Researcher: A phenylalanine lies among the methionines, isoleucines and lysines of a largely helical site on our target, Campylobacter hemerythrin.

The target sequence is: MLPKWDKIYSVHHGKIDNQHKKLFELAAKVEHIFDKPVHRDEIKALLTDFFNYMKYHFDDEEKYMQFICYPDFERHRQIHKEIIQSMIKIIQNIKTTNDLKEKLYIMVKKWLLEHILMKI

The starting minibinder, 72 residues long, is: NPASESDMFFAQADALTSLLDLFENPESTEAEIEAEIERLKRRFRERYSEESAREFDRKLDSGVAHFREARQ

Co-folded model of the target and the binder:
Amino acid sequence: MLPKWDKIYSVHHGKIDNQHKKLFELAAKVEHIFDKPVHRDEIKALLTDFFNYMKYHFDDEEKYMQFICYPDFERHRQIHKEIIQSMIKIIQNIKTTNDLKEKLYIMVKKWLLEHILMKI
Amino acid sequence: NPASESDMFFAQADALTSLLDLFENPESTEAEIEAEIERLKRRFRERYSEESAREFDRKLDSGVAHFREARQ
């Protein structure tokens, strides 16, 4: 079961917190479909939403870290890179969009744990 | 530059997802699929370094092998 948003995950920045809440909402959608028969168009739509929002969030978060001269900025940027690279490896190793459903759950779970557990 | 590296990796994910969709479309011909693979490789080289483009070629070819199995 994936974690839900909680105040303990706040980074005390309203825009970034709202983006994290949106990412938790996307993760909940992925968890909801994990063990259900869903049309491949739903899987593709969710993957597209997840990629687009993740790109938007990473770009915006990195700009904020640069703006405040965050001391661990380079380490955080490397974590973002590793998350994206792991997603690419998952996609290149599937055969169909239906295979992606299970992999998407694993990918979202890994992203949430690695991203959320890291302090900004 | 750091922003261009993030853009590059998302572009790779977009290309692979686009190809997967093309492979799953029953109306897609082998000629159309091969043309799209070559187009994606060419466009990536126009935008990114030759070293990154070679890595992209390898990632794309690996994905294509998997996508092709399901099509047959």
């Amino acid at each position: 079961m994936l974690p839900k948003w909680d105040k303990i995950y706040s980074v005390h920045h309203g825009k970034i917190d709202n983006q994290h809440k949106k990412l938790f909402e996307l993760a909940a959608k992925v968890e909801h479909i994990f063990d259900k028969p869903v049309h491949r168009d739903e899987i593709k739509a969710l993957l597209t939403d997840f990629f687009n929002y993740m790109k938007y969030h990473f770009d915006d978060e990195e700009k904020y870290m640069q703006f405040i001269c965050y001391p661990d900025f380079e380490r955080h940027r490397q974590i973002h890179k590793e998350i994206i690279q792991s997603m690419i490896k998952i996609i290149q190793n599937i055969k169909t969009t239906n295979d992606l459903k299970e992999k998407l759950y694993i990918m979202v779970k890994k992203w949430l744990l690695e991203h959320i557990l890291m302090k900004i | 530059n750091p922003a261009s590296e993030s853009d590059m990796f998302f572009a790779q994910a977009d290309a692979l997802t686009s190809l997967l969709d093309l492979f799953e479309n029953p109306e897609s011909t082998e000629a159309e699929i091969e043309a799209e693979i070559e187009r994606l490789k060419r466009r990536f080289r126009e935008r990114y370094s030759e070293e990154s483009a070679r890595e992209f070629d390898r990632k794309l070819d690996s994905g294509v092998a998997h996508f092709r199995e399901a099509r047959q």

Modeller: None of these binders has been made or assayed, so every structure and binding effect is a prediction. Each step is compared with the reference, the best design so far. Mutations are always in the binder, which faces the target with helices 1 and 3.

Researcher: In helix 1, L16 rests against target I91 and Q92, and L20 against target T96. Does L16K/L20F reduce binding?

Modeller: Yes, it reduces predicted binding, and the start remains the reference. No reliable pose emerges. A charge beside target I91 or a bulky ring beside T96 could be responsible.

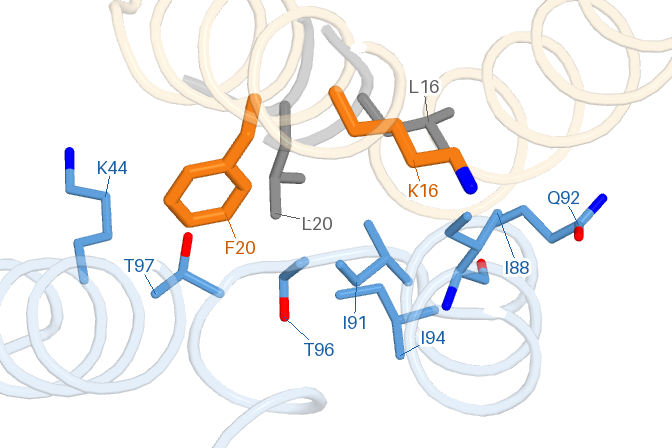
L16K/L20F overlaid on the reference pose near target I91, Q92 and T96, with old side chains gray, new ones orange and target residues blue. These views use one predicted model apiece and draw its polar contacts as dashes; the description keeps to bonds found in a majority of the models.

Researcher: In helix 3, E69 and A70 both touch target K95, E69 with a salt bridge. In which direction does E69V/A70M push binding?

Modeller: Downward, in the prediction, with no dependable placement. Two hydrophobic replacements may suit the lysine's charged surroundings poorly, though their effects cannot be separated.

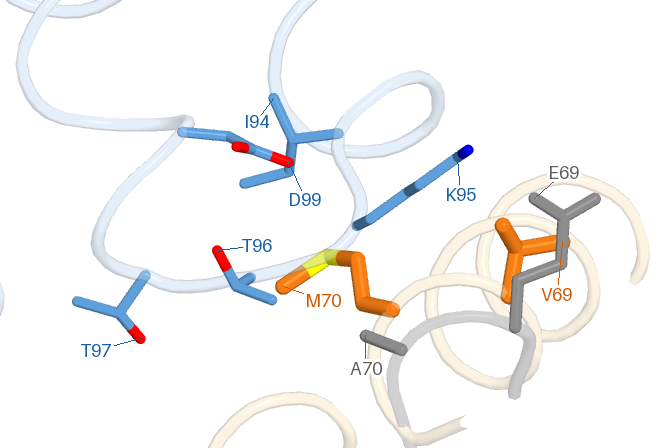
E69V/A70M overlaid on the reference pose near target I94, K95 and T96.

Researcher: H66, also in helix 3, hydrogen-bonds to the backbone of target Q92 and touches N93 and K95. Tell me plainly whether H66Y/E69W, which also replaces that salt-bridging glutamate, helps or harms.

Modeller: It harms predicted binding. The pose is uncertain, but two large aromatics might crowd this polar end of the site.

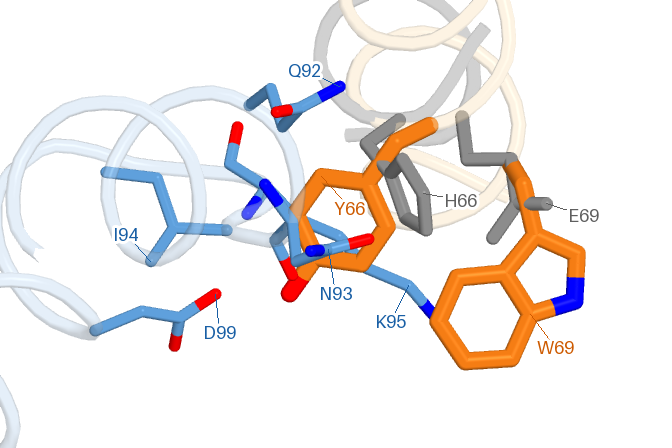
H66Y/E69W overlaid on the reference pose near target Q92, N93 and K95.

Researcher: K59N/H66F changes the same histidine along with K59, which reaches from helix 3 to target I88 and Q92. Does it reduce binding?

Modeller: Yes, modelled binding falls, so the start is still the reference. The new contacts are unresolved. Asparagine has less reach and phenylalanine's ring cannot replace histidine's hydrogen bond; either might matter.

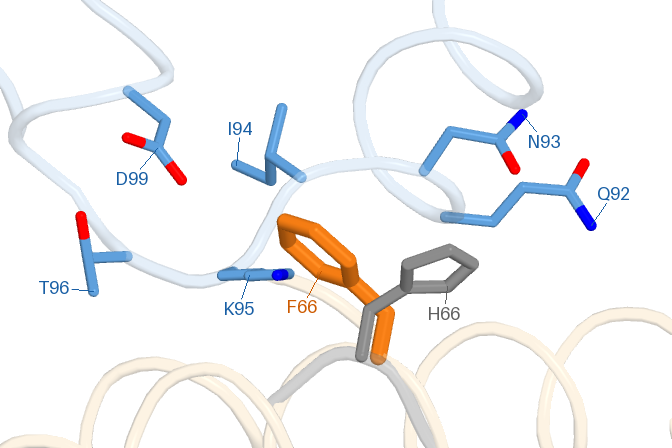
H66F overlaid on the reference pose near target Q92, N93 and K95.

Researcher: E69Q alone removes the charge paired with target K95. In which direction does it push binding?

Modeller: Upward, by prediction, making this the reference. Q69 still touches target K95 and hydrogen-bonds to it, while binder F10 gains contact with target F58. A polar partner may be enough for the lysine, but the contacts do not clearly explain why the amide does better.

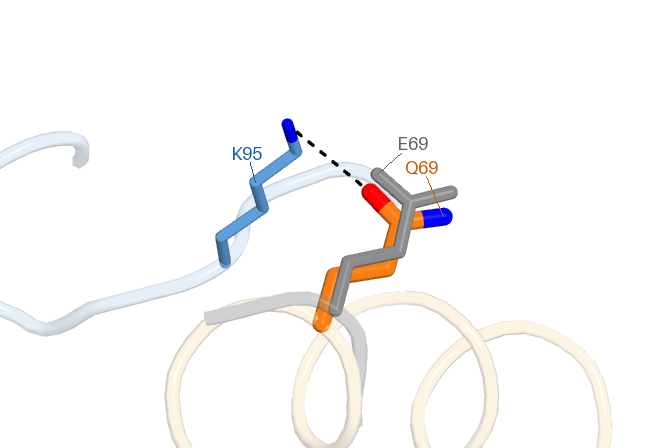
E69Q beside target K95.

Researcher: In helix 1, S6 only grazes target I84, while F9 lies against target K81, I84, Q85 and I88. Does S6W/F9L help or harm?

Modeller: It harms predicted binding badly and is dropped. Without a trustworthy pose, the loss cannot be assigned to the added bulk at position 6 or the missing ring at 9.

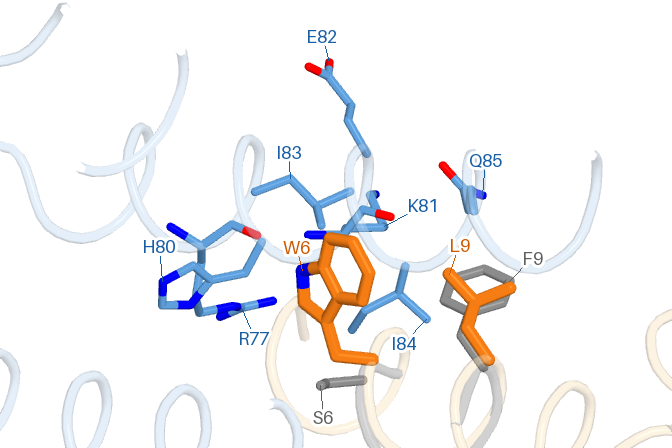
S6W/F9L overlaid on the reference pose near target K81, I84 and Q85.

Researcher: Binder F10 nestles among target M54, K55, F58, I84 and M87. Does F10V reduce binding?

Modeller: Yes, computed binding drops, and F10 stays. V10 merely brushes target N52. The binder shifts, its E5 and F9 leaving target K81 while F9 picks up target F51, M87 and I91. Valine is probably too small for the hydrophobic patch the ring covers.

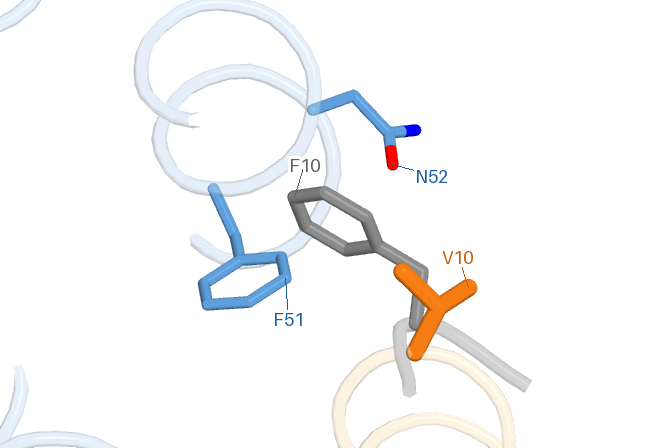
F10V near target F51 and N52, with the old binder overlaid on the new pose.

Researcher: S62 in helix 3 hardly reaches target Q92 and N93. Which way does S62E push binding?

Modeller: Sharply downward in the prediction, so S62 stays. No pose is convincing, but there may be too little room for a longer, charged side chain.

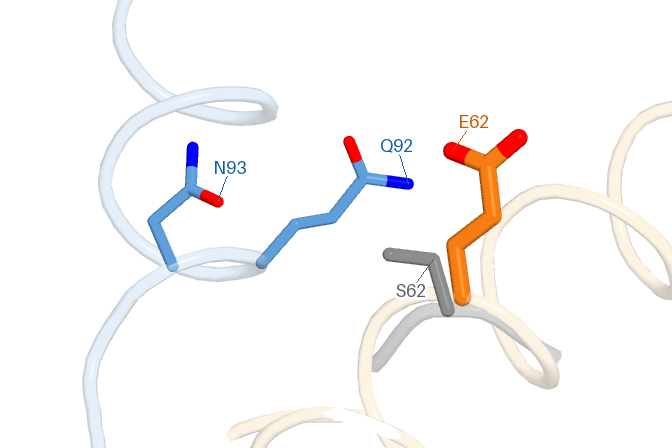
S62E beside target Q92 and N93.

Researcher: S6 skims target I84, and F67 in helix 3 now only skims target I91, I94 and K95. Tell me plainly whether S6W/F67L helps or harms.

Modeller: It helps predicted binding, and both mutations join the reference. W6 settles against target M54, K55, F58, I84 and M87, the patch previously under binder F10, while L67 meets target I94 and K95. The pose shifts: binder F9 moves onto target F51 and M87, and binder E5 trades its salt bridge with target K81 for a hydrogen bond to Q85. Better hydrophobic packing is a plausible reason, but this step isolates neither mutation.

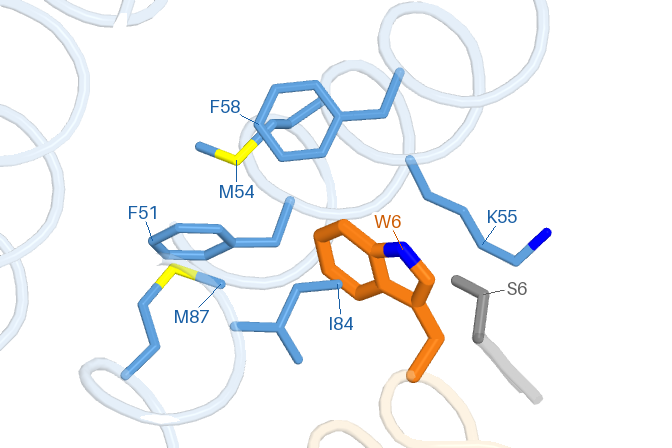
S6W among target M54, K55, F58, I84 and M87, with the old binder overlaid on the new pose.

Researcher: W6 covers that patch, and binder L20 now contacts target R40, T96 and L100. Does W6V/L20Y reduce binding?

Modeller: Yes, the predicted loss is large, and the reference stands. The placement is unclear; valine may underfill the patch, tyrosine may crowd its neighbours, or both.

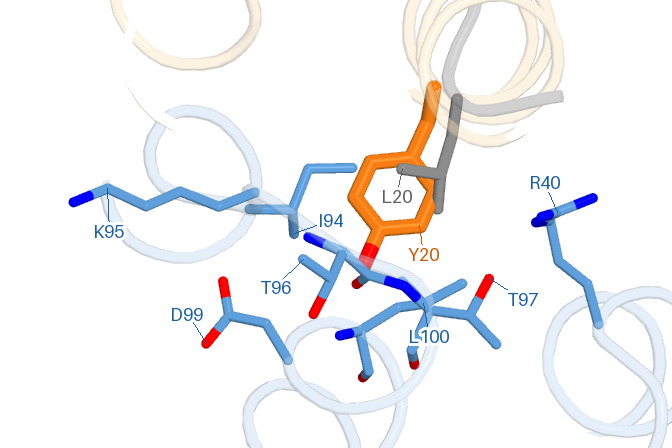
L20Y overlaid on the reference pose near target R40, T96 and L100.

Researcher: Binder F9 now sits against target L47, F51, M87, I88 and M107. In which direction does F9L push binding?

Modeller: Upward, as modelled, and L9 is carried forward. It contacts target F51, I84, M87 and I88, where leucine may fit more easily than a rigid ring. Binder L16 gains target I91, while it and L67 lose target I94. This design differs from the poorly ranked S6W/F9L variant only by F67L, so position 67 matters in this combination, though the contacts do not show why.

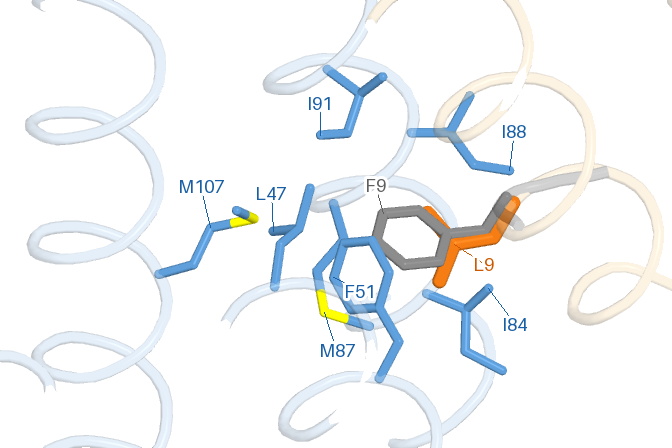
F9L among target F51, I84, M87 and I88.

Researcher: F10 now touches target F51, N52 and K55. Farther along helix 1, E24 forms a salt bridge with target R40, touches T96 and hydrogen-bonds to the side chain and backbone of T97. Does F10H/E24D help or harm?

Modeller: It greatly harms expected binding, and neither mutation is kept. No clear pose results. Histidine is more polar than phenylalanine, and aspartate may fall short of glutamate's partners; either could contribute.

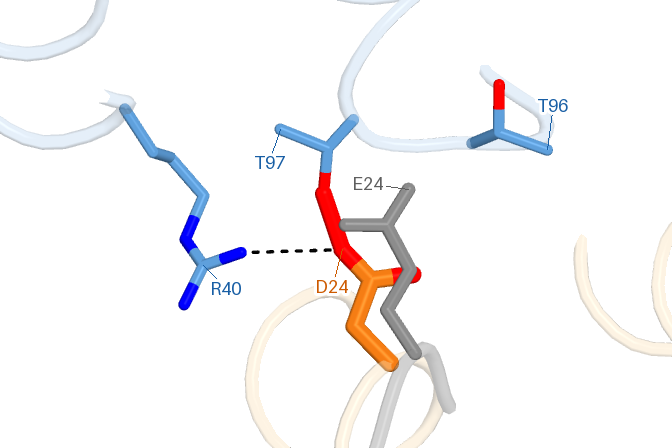
E24D beside target R40, T96 and T97.

Researcher: Q12 in helix 1 makes glancing contact with target I91. Binder K59 leans on target I88 and Q92, with a backbone hydrogen bond to Q92. Does Q12I/K59R reduce binding?

Modeller: No, it increases predicted binding and becomes the reference. R59 keeps lysine's contacts and adds hydrogen bonds to target Q85 and Q92. I12 only brushes target I91 and Q92, and binder A13 loses touch with I91. Arginine's branched tip plausibly suits the glutamines, but the gain belongs to the pair.

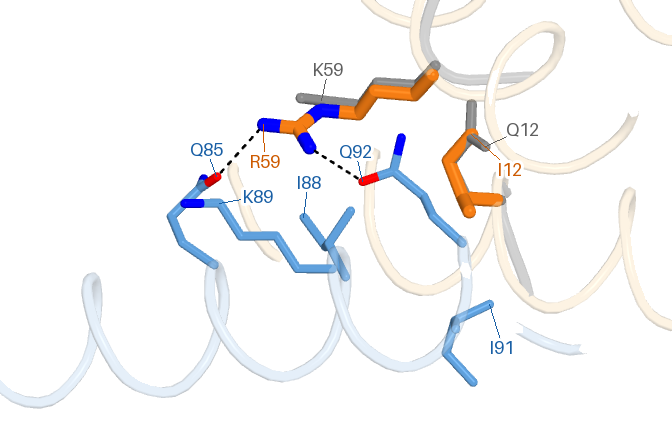
Q12I/K59R near target Q85, I88, I91 and Q92.

Researcher: Binder H66 touches target N93 and K95, hydrogen-bonding to N93 and the backbone of Q92. Which way does H66E push binding?

Modeller: Nowhere; predicted binding stays about the same, and the reference keeps H66. E66 retains the packing but exchanges the hydrogen bonds for a salt bridge with target K95, perhaps an even trade.

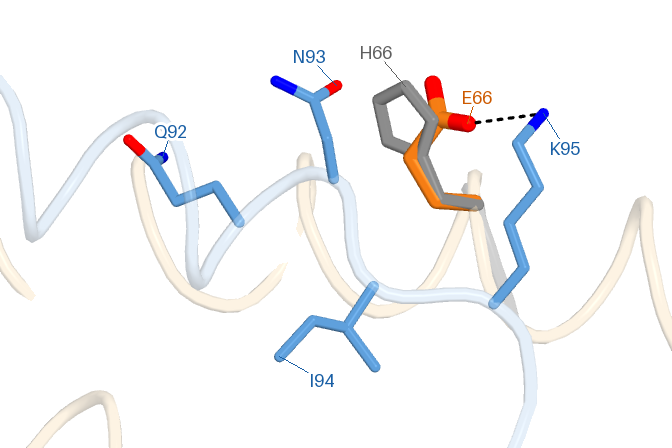
H66E beside target Q92, N93 and K95.

Researcher: W6S replaces the ring lying on target M54, K55, F58, I84 and M87. Tell me plainly whether it helps or harms.

Modeller: It harms modelled binding severely, so W6 stays. S6 scarcely reaches target K55 and D59. The pose shifts, with binder L9 leaving target F51, binder F10 moving onto target M54, and binder D7 forming a salt bridge with target K55. This single mutation isolates the tryptophan, which likely anchors the helix by filling the patch.

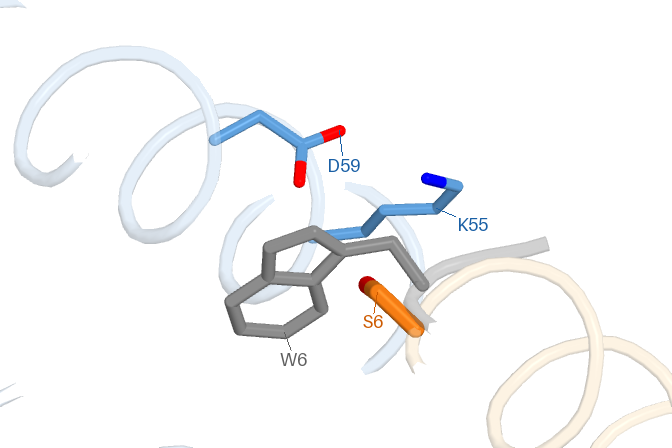
W6S near target K55 and D59, with the old binder overlaid on the new pose.

Researcher: T17 in helix 1 contacts target K44 and L100, with a backbone hydrogen bond to K44. Does T17K reduce binding?

Modeller: Yes, predicted binding falls steeply, and T17 stays. There is no reliable pose to inspect, but a long, positive side chain could crowd the interface or repel target K44.

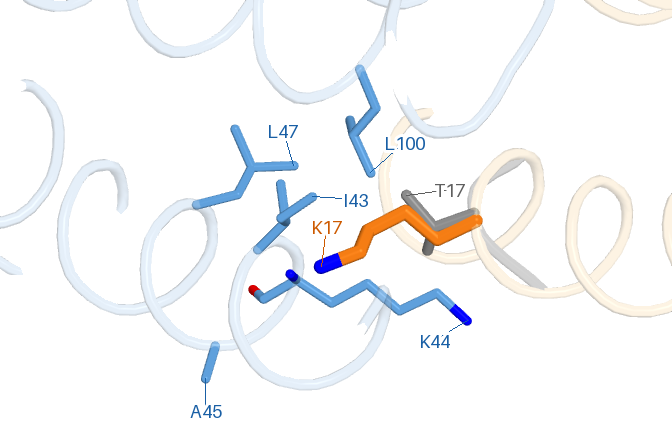
T17K overlaid on the reference pose near target K44, L47 and L100.

Researcher: Which design ranks highest overall?

Modeller: The one carrying S6W/F9L/Q12I/K59R/F67L/E69Q. It is predicted to bind far better than the start, with a confidently modelled interface.

Its sequence is: NPASEWDMLFAIADALTSLLDLFENPESTEAEIEAEIERLKRRFRERYSEESAREFDRRLDSGVAHLRQARQ

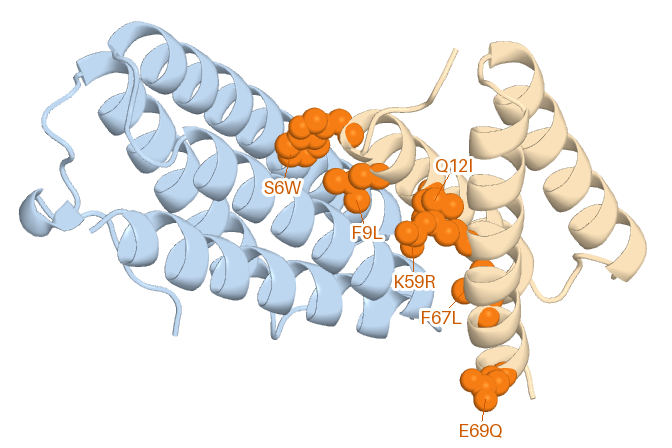
The whole final complex, with the target pale blue, the binder pale orange and side chains that differ from the start as orange spheres.

Researcher: What does this target want from a binder?

Modeller: The predictions favor a hydrophobic face on helix 1, with a large aromatic at position 6 over target M54, F58, I84 and M87, and leucine at 9 and phenylalanine at 10 around target F51. Farther along, the best design keeps T17 and L20 against target L100, acidic D21 by target R40 and K44, and E24 reaching target R40 and T97.

On helix 3, they favor arginine at 59 facing the target's glutamines, judged only together with I12 on helix 1, and leucine at 67 against the target's I94 and K95 loop. Position 66 accepts histidine or glutamate, and glutamine outranks glutamate at 69, although Q69 is not among the final contacts.

They argue against serine at 6, valine at 10, lysine at 17 and glutamate at 62. Aromatic replacements at 20, 66 and 69 also fare poorly, though only paired mutations support that. Context matters too: W6 with L9 is favored alongside L67, but not alongside F67.